# An antibody Fv against the phospholipase Tle3

The target comes from a gammaproteobacterial T6SS effector phospholipase Tle3 domain-containing protein.

Target sequence: LFLWLHIQHMNPTNDRQVYACPPRPYYVVAALRLAKLVAAIRSKQADVPVTIVCHSQGNMIGMAAAFLGDQLDPVTDAAGKTGRCVADNYVLC

Starting Fv, numbered sequentially along each chain: VH: EVQLVESGGGLVQPGGSLRLSCAASGYTSEIQIINWVRQAPGKGLEWVGDILMNYGVPNYNQNFKDRFTISRDKSKNTAYLQMNSLRAEDTAVYYCAREAILRGGIFALEYWGQGTLVTVSS VL: DIQMTQSPSSLSASVGDRVTITCRASESDSDYDVYLMNWFQQKPGKAPKLLIYSDHNLLSGVPSRFSGSGSGTDFTLTISSLQPEDFATYYCHQQIVDTMAFGQGTKVEIK

Modelled complex:
Amino acid sequence: LFLWLHIQHMNPTNDRQVYACPPRPYYVVAALRLAKLVAAIRSKQADVPVTIVCHSQGNMIGMAAAFLGDQLDPVTDAAGKTGRCVADNYVLC
Amino acid sequence: EVQLVESGGGLVQPGGSLRLSCAASGYTSEIQIINWVRQAPGKGLEWVGDILMNYGVPNYNQNFKDRFTISRDKSKNTAYLQMNSLRAEDTAVYYCAREAILRGGIFALEYWGQGTLVTVSS
Amino acid sequence: DIQMTQSPSSLSASVGDRVTITCRASESDSDYDVYLMNWFQQKPGKAPKLLIYSDHNLLSGVPSRFSGSGSGTDFTLTISSLQPEDFATYYCHQQIVDTMAFGQGTKVEIK
Repeated sequence: LFLWLHIQHMNPTNDRQVYACPPRPYYVVAALRLAKLVAAIRSKQADVPVTIVCHSQGNMIGMAAAFLGDQLDPVTDAAGKTGRCVADNYVLC
Repeated sequence: EVQLVESGGGLVQPGGSLRLSCAASGYTSEIQIINWVRQAPGKGLEWVGDILMNYGVPNYNQNFKDRFTISRDKSKNTAYLQMNSLRAEDTAVYYCAREAILRGGIFALEYWGQGTLVTVSS
Repeated sequence: DIQMTQSPSSLSASVGDRVTITCRASESDSDYDVYLMNWFQQKPGKAPKLLIYSDHNLLSGVPSRFSGSGSGTDFTLTISSLQPEDFATYYCHQQIVDTMAFGQGTKVEIK
């Protein structure tokens, strides 16, 4: 599975508008949303390999998402397997 | 124990404004997201929006974004729903609900208040 | 805009019956939308009560006669042997990264 995400999809508001210089709280919310996405993916299949490729401002969001995801308990899929809410690889560009 | 208590409901005329409060206590998590959900009489549940209490960042159902504002007072651990330009269709029981986070990675609404009734009538 | 179709809107059943309620989430064009389905029970005058989270996980304290399943956009709640306390309205609840929505509800009534 290959997913392409734009920072505007992680925007803390539903309007999808990305600010030129967003306040620090919006980066935290974007990172939380990314961690929730990894959790949701692993809730469907706990052992699925996940690689997140980050670019520019996304590098900071990706690293924060790894930190927040590490704070979440592992999720359990329908087969009873557990998976962490942290991607296997984070590529910072 | 997590507890949520809504208050501030009442009777208001169309075009009026009202602010609801959701006082939260009994925290077990560092990340706190409080949601507002309403239910019109005889109707289903409708998500209004939420707020990340830690930083005061709201997120809205776009149907309400123009008229409703979600905010918080961190020192009182209280979320607010400011409703403006109220219409008869806004008559509902308004609940606050907290996402359960860090328990098996769940992001679902485990904790609910008992609701506060808002009636918009001439 | 997220739309969910919950069916049936109401049903009549007897104690001991097997009850199945379905919920279909609208298809999104976004590849990043991963749908988690939750299920709530609500009795008159009470707040909703969470039963099932993340498609199939039973919340602690919820009787094992409740189960959830599904894949893609189609999800079900099953009550294997209906009890008197299970007569209520049930809501599916879709949760994705930046939004959530409830189904319109299914009222389960005594036959």

Every structure and every effect on binding described here comes from computation rather than experiment.

## The light chain around target K44, and the heavy-chain loops

In the first trial, heavy-chain G104T + light-chain D55K is predicted to bind far worse than the starting design, which remains the parent. G104 originally grazes target D73, P74 and V75, while D55 forms a salt bridge with target K44. The variant has no reliable pose to inspect, but lysine would put like charges together, and threonine may crowd a close approach.

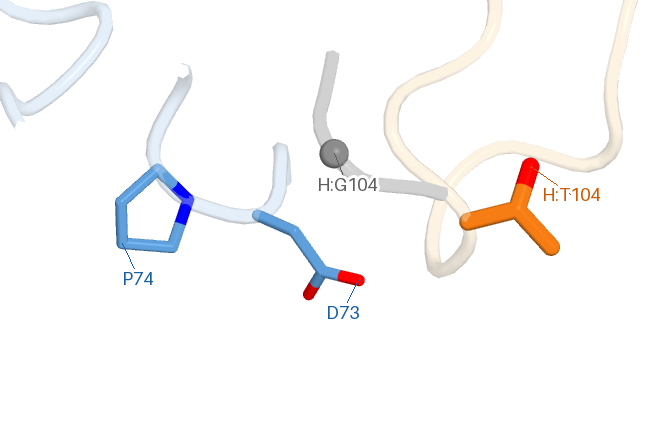
Heavy-chain G104T near target D73 and P74, with the old side chain gray, the new one orange and target residues blue. Here and below, any dashes link polar atoms that lie close in one sampled model; the text follows the consensus of the predictions, so the two can differ.

Heavy-chain Y55F + light-chain V34F + D55Y is expected to reduce affinity sharply, again leaving the pose uncertain. In the parent, heavy-chain Y55 rests on target P25 and V28, and light-chain V34 nestles among target L37, A40, I41 and K44. Phenylalanine may be too large for the valine's niche, and tyrosine cannot replace the aspartate's charge.

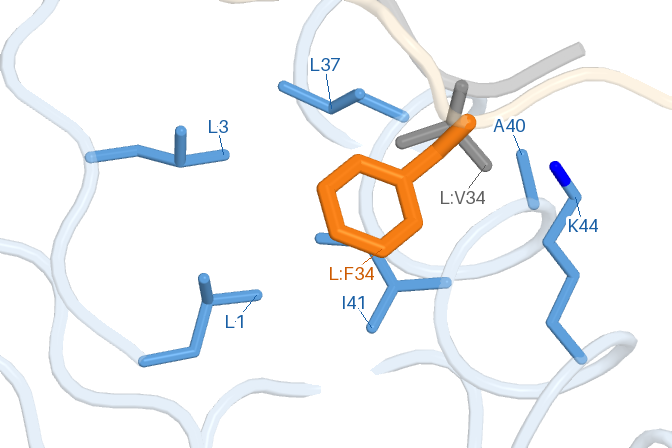
Light-chain V34F among target L37, A40, I41 and K44.

## The CDR1 edges and CDR-H3

Heavy-chain E30Y + light-chain S30Y is predicted to boost binding and becomes the parent. Neither original residue has a steady contact. The heavy-chain tyrosine only brushes target Q71, the light-chain one makes no lasting contact, and light-chain V34 loses target L37. These contacts do not explain the gain.

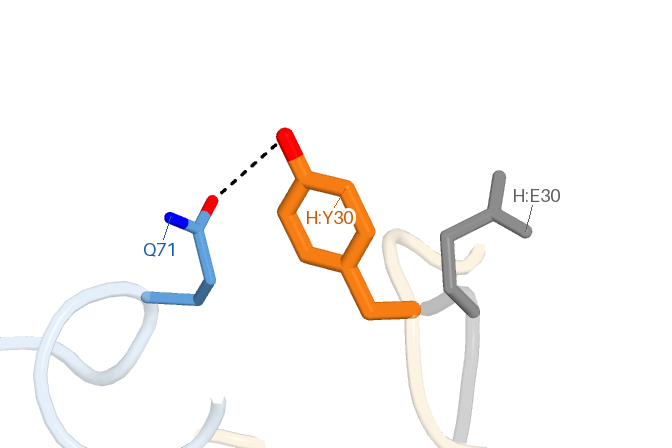
Heavy-chain E30Y beside target Q71.

The next trial, heavy-chain P58V + I101V + light-chain V97T, is predicted to bind worse and is dropped. Heavy-chain position 58 stays unengaged, while V101 adds target L32 and L68 to its L72 contact. The more polar light-chain T97 keeps target R33 but loses L37. That loss, or weakened contacts in CDR-H2 and CDR-L2, may outweigh new backbone hydrogen bonds from CDR-H3.

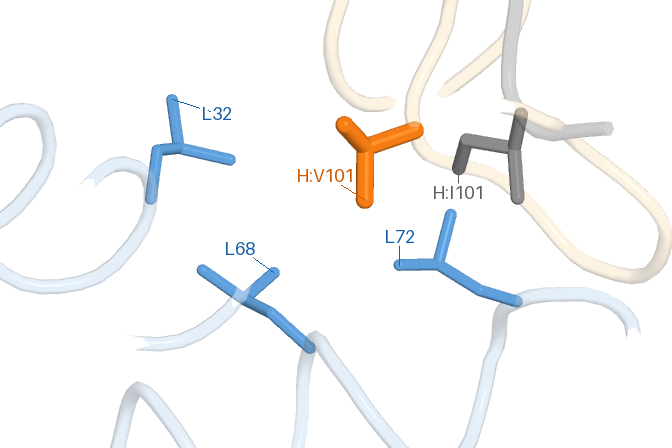
Heavy-chain I101V with target L32, L68 and L72.

Alone, heavy-chain E110A is predicted to diminish binding, so the parent stands. Neither side chain steadily touches the target. Heavy-chain F107 loses target L32 while the light chain gains contacts, suggesting an indirect effect through the shape of CDR-H3.

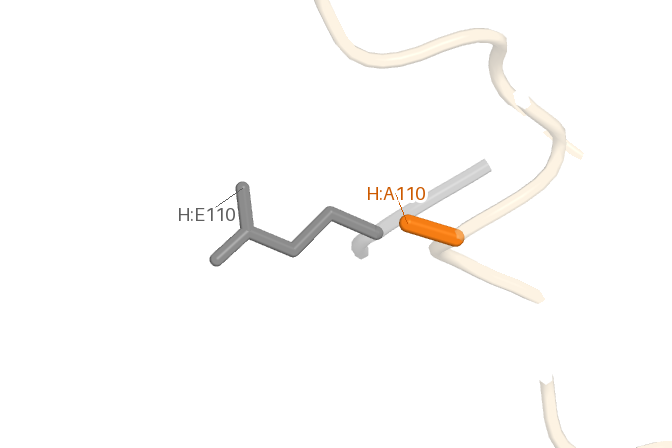
Heavy-chain E110A, with no target residue close enough to draw.

Heavy-chain M53P + I101V + light-chain I96G is expected to enhance affinity, and all three mutations are carried forward. V101 packs against target L72 as isoleucine did, and the other two positions have no steady contact before or after. Nearby, light-chain V34 regains target L37, V97 reaches target K36 and S54 hydrogen-bonds to target S43, although heavy-chain F107 loses target L72. Proline and glycine may reposition the loops by altering backbone freedom, but no single mutation can be credited.

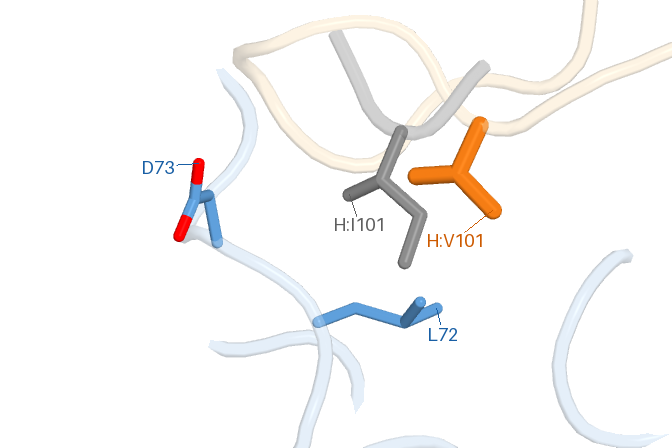
Heavy-chain I101V beside target L72 and D73.

## Around target R33 and the rim

With light-chain D33Y + D98N, predicted binding is about the same, and the parent is retained. D33 only skims target L37, whereas tyrosine packs against target L1, I41 and K44 and hydrogen-bonds to Q45. N98 trades a salt bridge with target R33 for a hydrogen bond to the target's H9 backbone. Losses elsewhere, including light-chain V34 against target A40, may offset the added contacts.

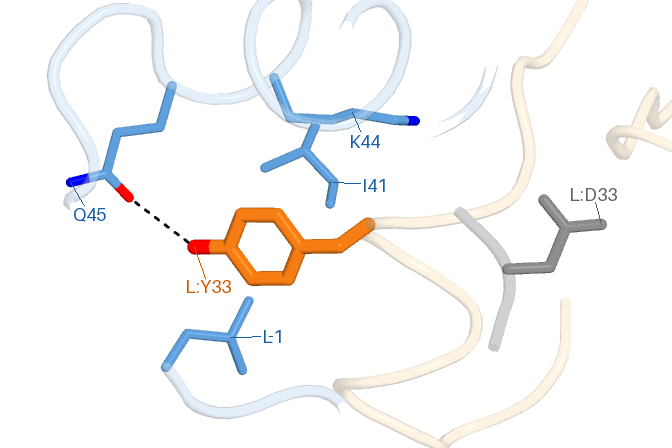
Light-chain D33Y with target L1, I41, K44 and Q45.

Light-chain D98S also leaves predicted affinity essentially unchanged and is not adopted. Serine still lies against target R33 without the salt bridge, and heavy-chain F107 recovers target L72. This charge pair appears dispensable, perhaps because water competes for it.

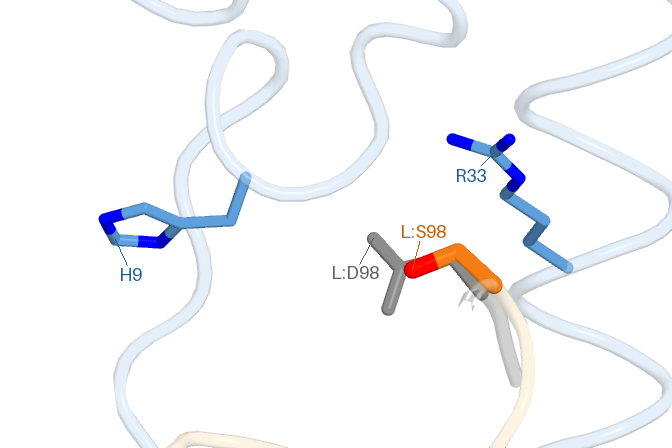
Light-chain D98S near target H9 and R33.

Heavy-chain P58M + light-chain D33E is predicted to bind worse and is set aside. Methionine grazes target P12 and T13, where proline grazed P12, and the longer acid shifts a glancing contact from target L37 to R16. Neither offers much to compensate as heavy-chain V101 loses target L72 and light-chain S54 loses its bond to target S43.

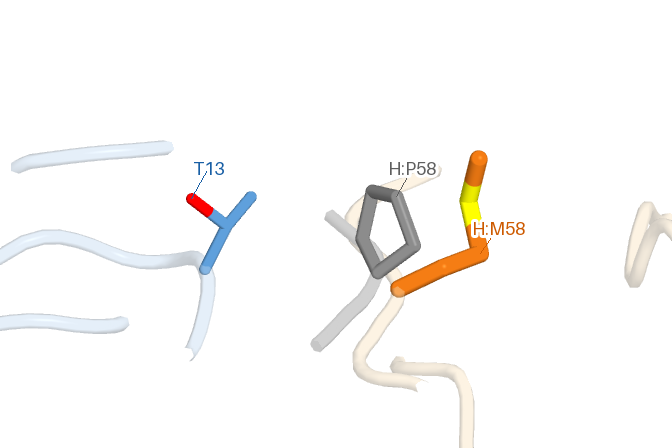
Heavy-chain P58M near target T13.

## Facing the target's L72–T76 stretch

No clear change in binding is predicted for heavy-chain L109I + E110A + light-chain N57R, so the parent stays. The heavy-chain positions remain without steady contacts, and arginine, like asparagine, only brushes target T76. The earlier cost of E110A evidently depends on its context.

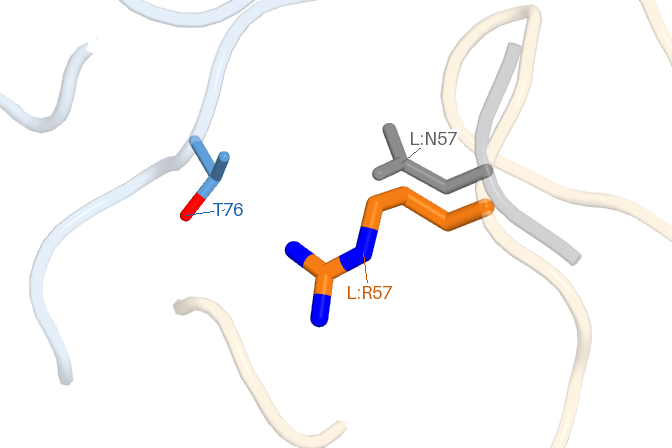
Light-chain N57R beside target T76.

Heavy-chain L102G is predicted to bind better and becomes the parent. The leucine, which initially packed against target Q71 and L72, has no steady contact by this stage. Glycine forms a backbone-to-backbone hydrogen bond with target D73. Heavy-chain G104 also bonds to that residue and F107 gains target A39 and L72, although heavy-chain V101 and I106 lose packing. Removing the side chain probably lets CDR-H3 adopt a shape that presents its backbone to the target.

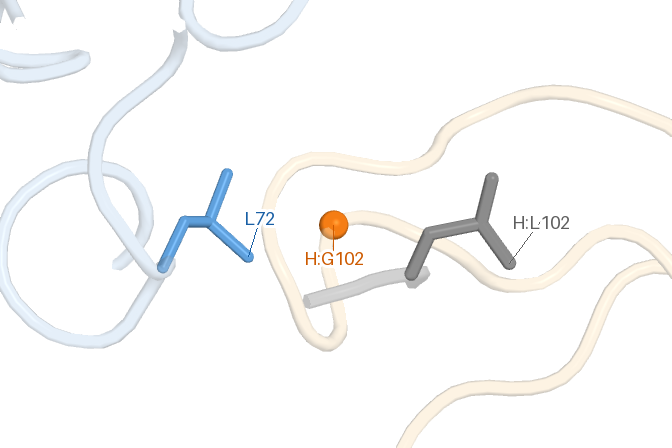
Heavy-chain L102G near target L72.

Heavy-chain Y30R + L52I + G102S is expected to reduce affinity and is discarded. Position 30 has no steady contact either way, and I52 keeps target L32 but loses V29. S102 merely grazes target Q71 and L72, giving up the backbone bond to D73. Even a small side chain may disfavor the glycine's conformation, though this trial does not isolate it.

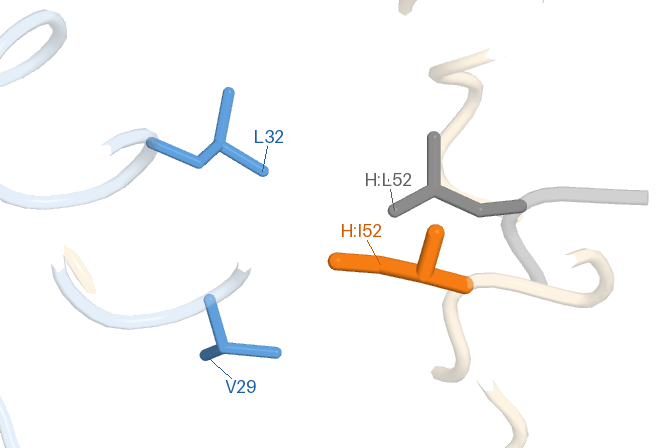
Heavy-chain L52I against target V29 and L32.

## Along the target helix from R33 to K44

For light-chain V97Y, predicted binding holds about level, and valine is kept. Valine packs against target R33, K36 and L37. Tyrosine gives up K36 but reaches target M10 and hydrogen-bonds to the H9 backbone, apparently an even exchange.

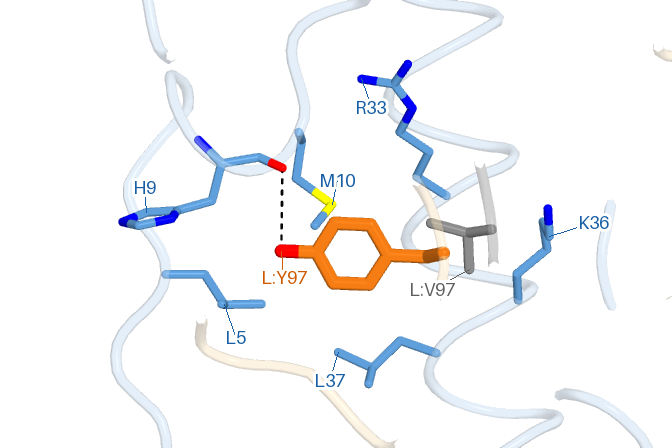
Light-chain V97Y with target H9, M10, R33, K36 and L37.

Heavy-chain Y30E + G105D + light-chain V34D is predicted to diminish binding, leaving the parent in place. Heavy-chain position 30 remains unengaged. Light-chain V34 packs against target L37, A40 and K44, but aspartate only skims the first two, plausibly because a charge suits this nonpolar patch poorly. The pose shifts, and although heavy-chain D105 gains a backbone bond to target D73 where glycine only brushed it, G102 and G104 lose theirs.

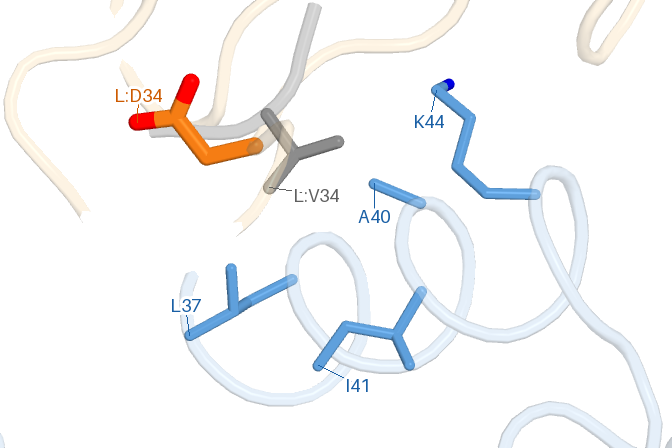
Light-chain V34D among target L37, A40, I41 and K44.

Heavy-chain N59G + light-chain D55N is predicted to bind worse and is not kept. Heavy-chain position 59 swaps a faint contact with target R33 for one with T13. Light-chain N55 is close to aspartate in size but uncharged, and it has no steady contact. The missing salt bridge to target K44 is a likely cause of the decline.

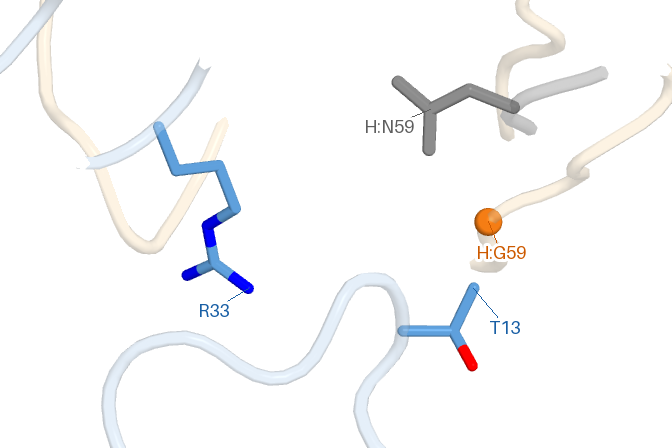
Heavy-chain N59G near target T13 and R33.

## What the target wants from a binder

The best design is the parent established by L102G, and it is predicted to bind far better than the start. It carries heavy-chain E30Y + M53P + I101V + L102G and light-chain S30Y + I96G.

Final Fv: VH: EVQLVESGGGLVQPGGSLRLSCAASGYTSYIQIINWVRQAPGKGLEWVGDILPNYGVPNYNQNFKDRFTISRDKSKNTAYLQMNSLRAEDTAVYYCAREAVGRGGIFALEYWGQGTLVTVSS VL: DIQMTQSPSSLSASVGDRVTITCRASESDYDYDVYLMNWFQQKPGKAPKLLIYSDHNLLSGVPSRFSGSGSGTDFTLTISSLQPEDFATYYCHQQGVDTMAFGQGTKVEIK

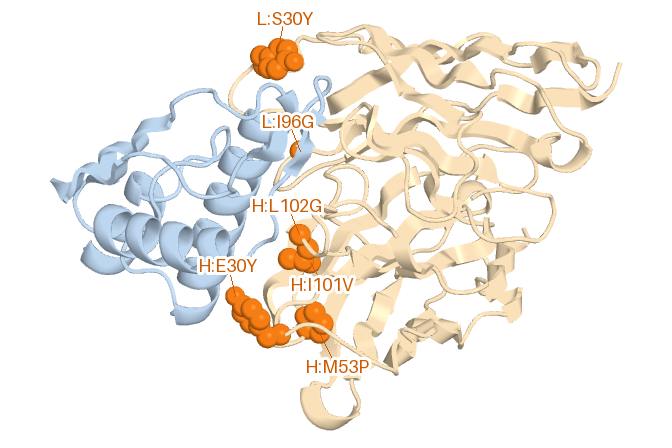
The final complex, with the target pale blue, the binder pale orange and side chains that differ from the start as orange spheres.

The predictions favor nonpolar packing along the target's helical face. Heavy-chain I31, L52, Y55 and V57 cover target P25, Y26, V28, V29 and L32, while aromatic F107 meets target K36, A39 and L72. Light-chain V34 and L36 supply compact hydrophobic side chains around target A40 and K44, and light-chain position 97 accepts valine or tyrosine against target R33 and L37.

Acids pair with the target's lysines, heavy-chain E99 with K36 and light-chain D55 with K44, whereas the charge on light-chain D98 appears optional. Hydrogen bonds secure the neighboring stretch: heavy-chain G102 and G104 meet target D73 through their backbones, and light-chain H56 and N57 meet the backbone of target A78 and T76.

The predictions argue against neutralizing or reversing light-chain D55, placing bulk or charge at light-chain V34, and adding side chains at heavy-chain G102 or G104, although each warning rests largely on combined mutations. Extra contacts at the rim bring no predicted benefit by themselves.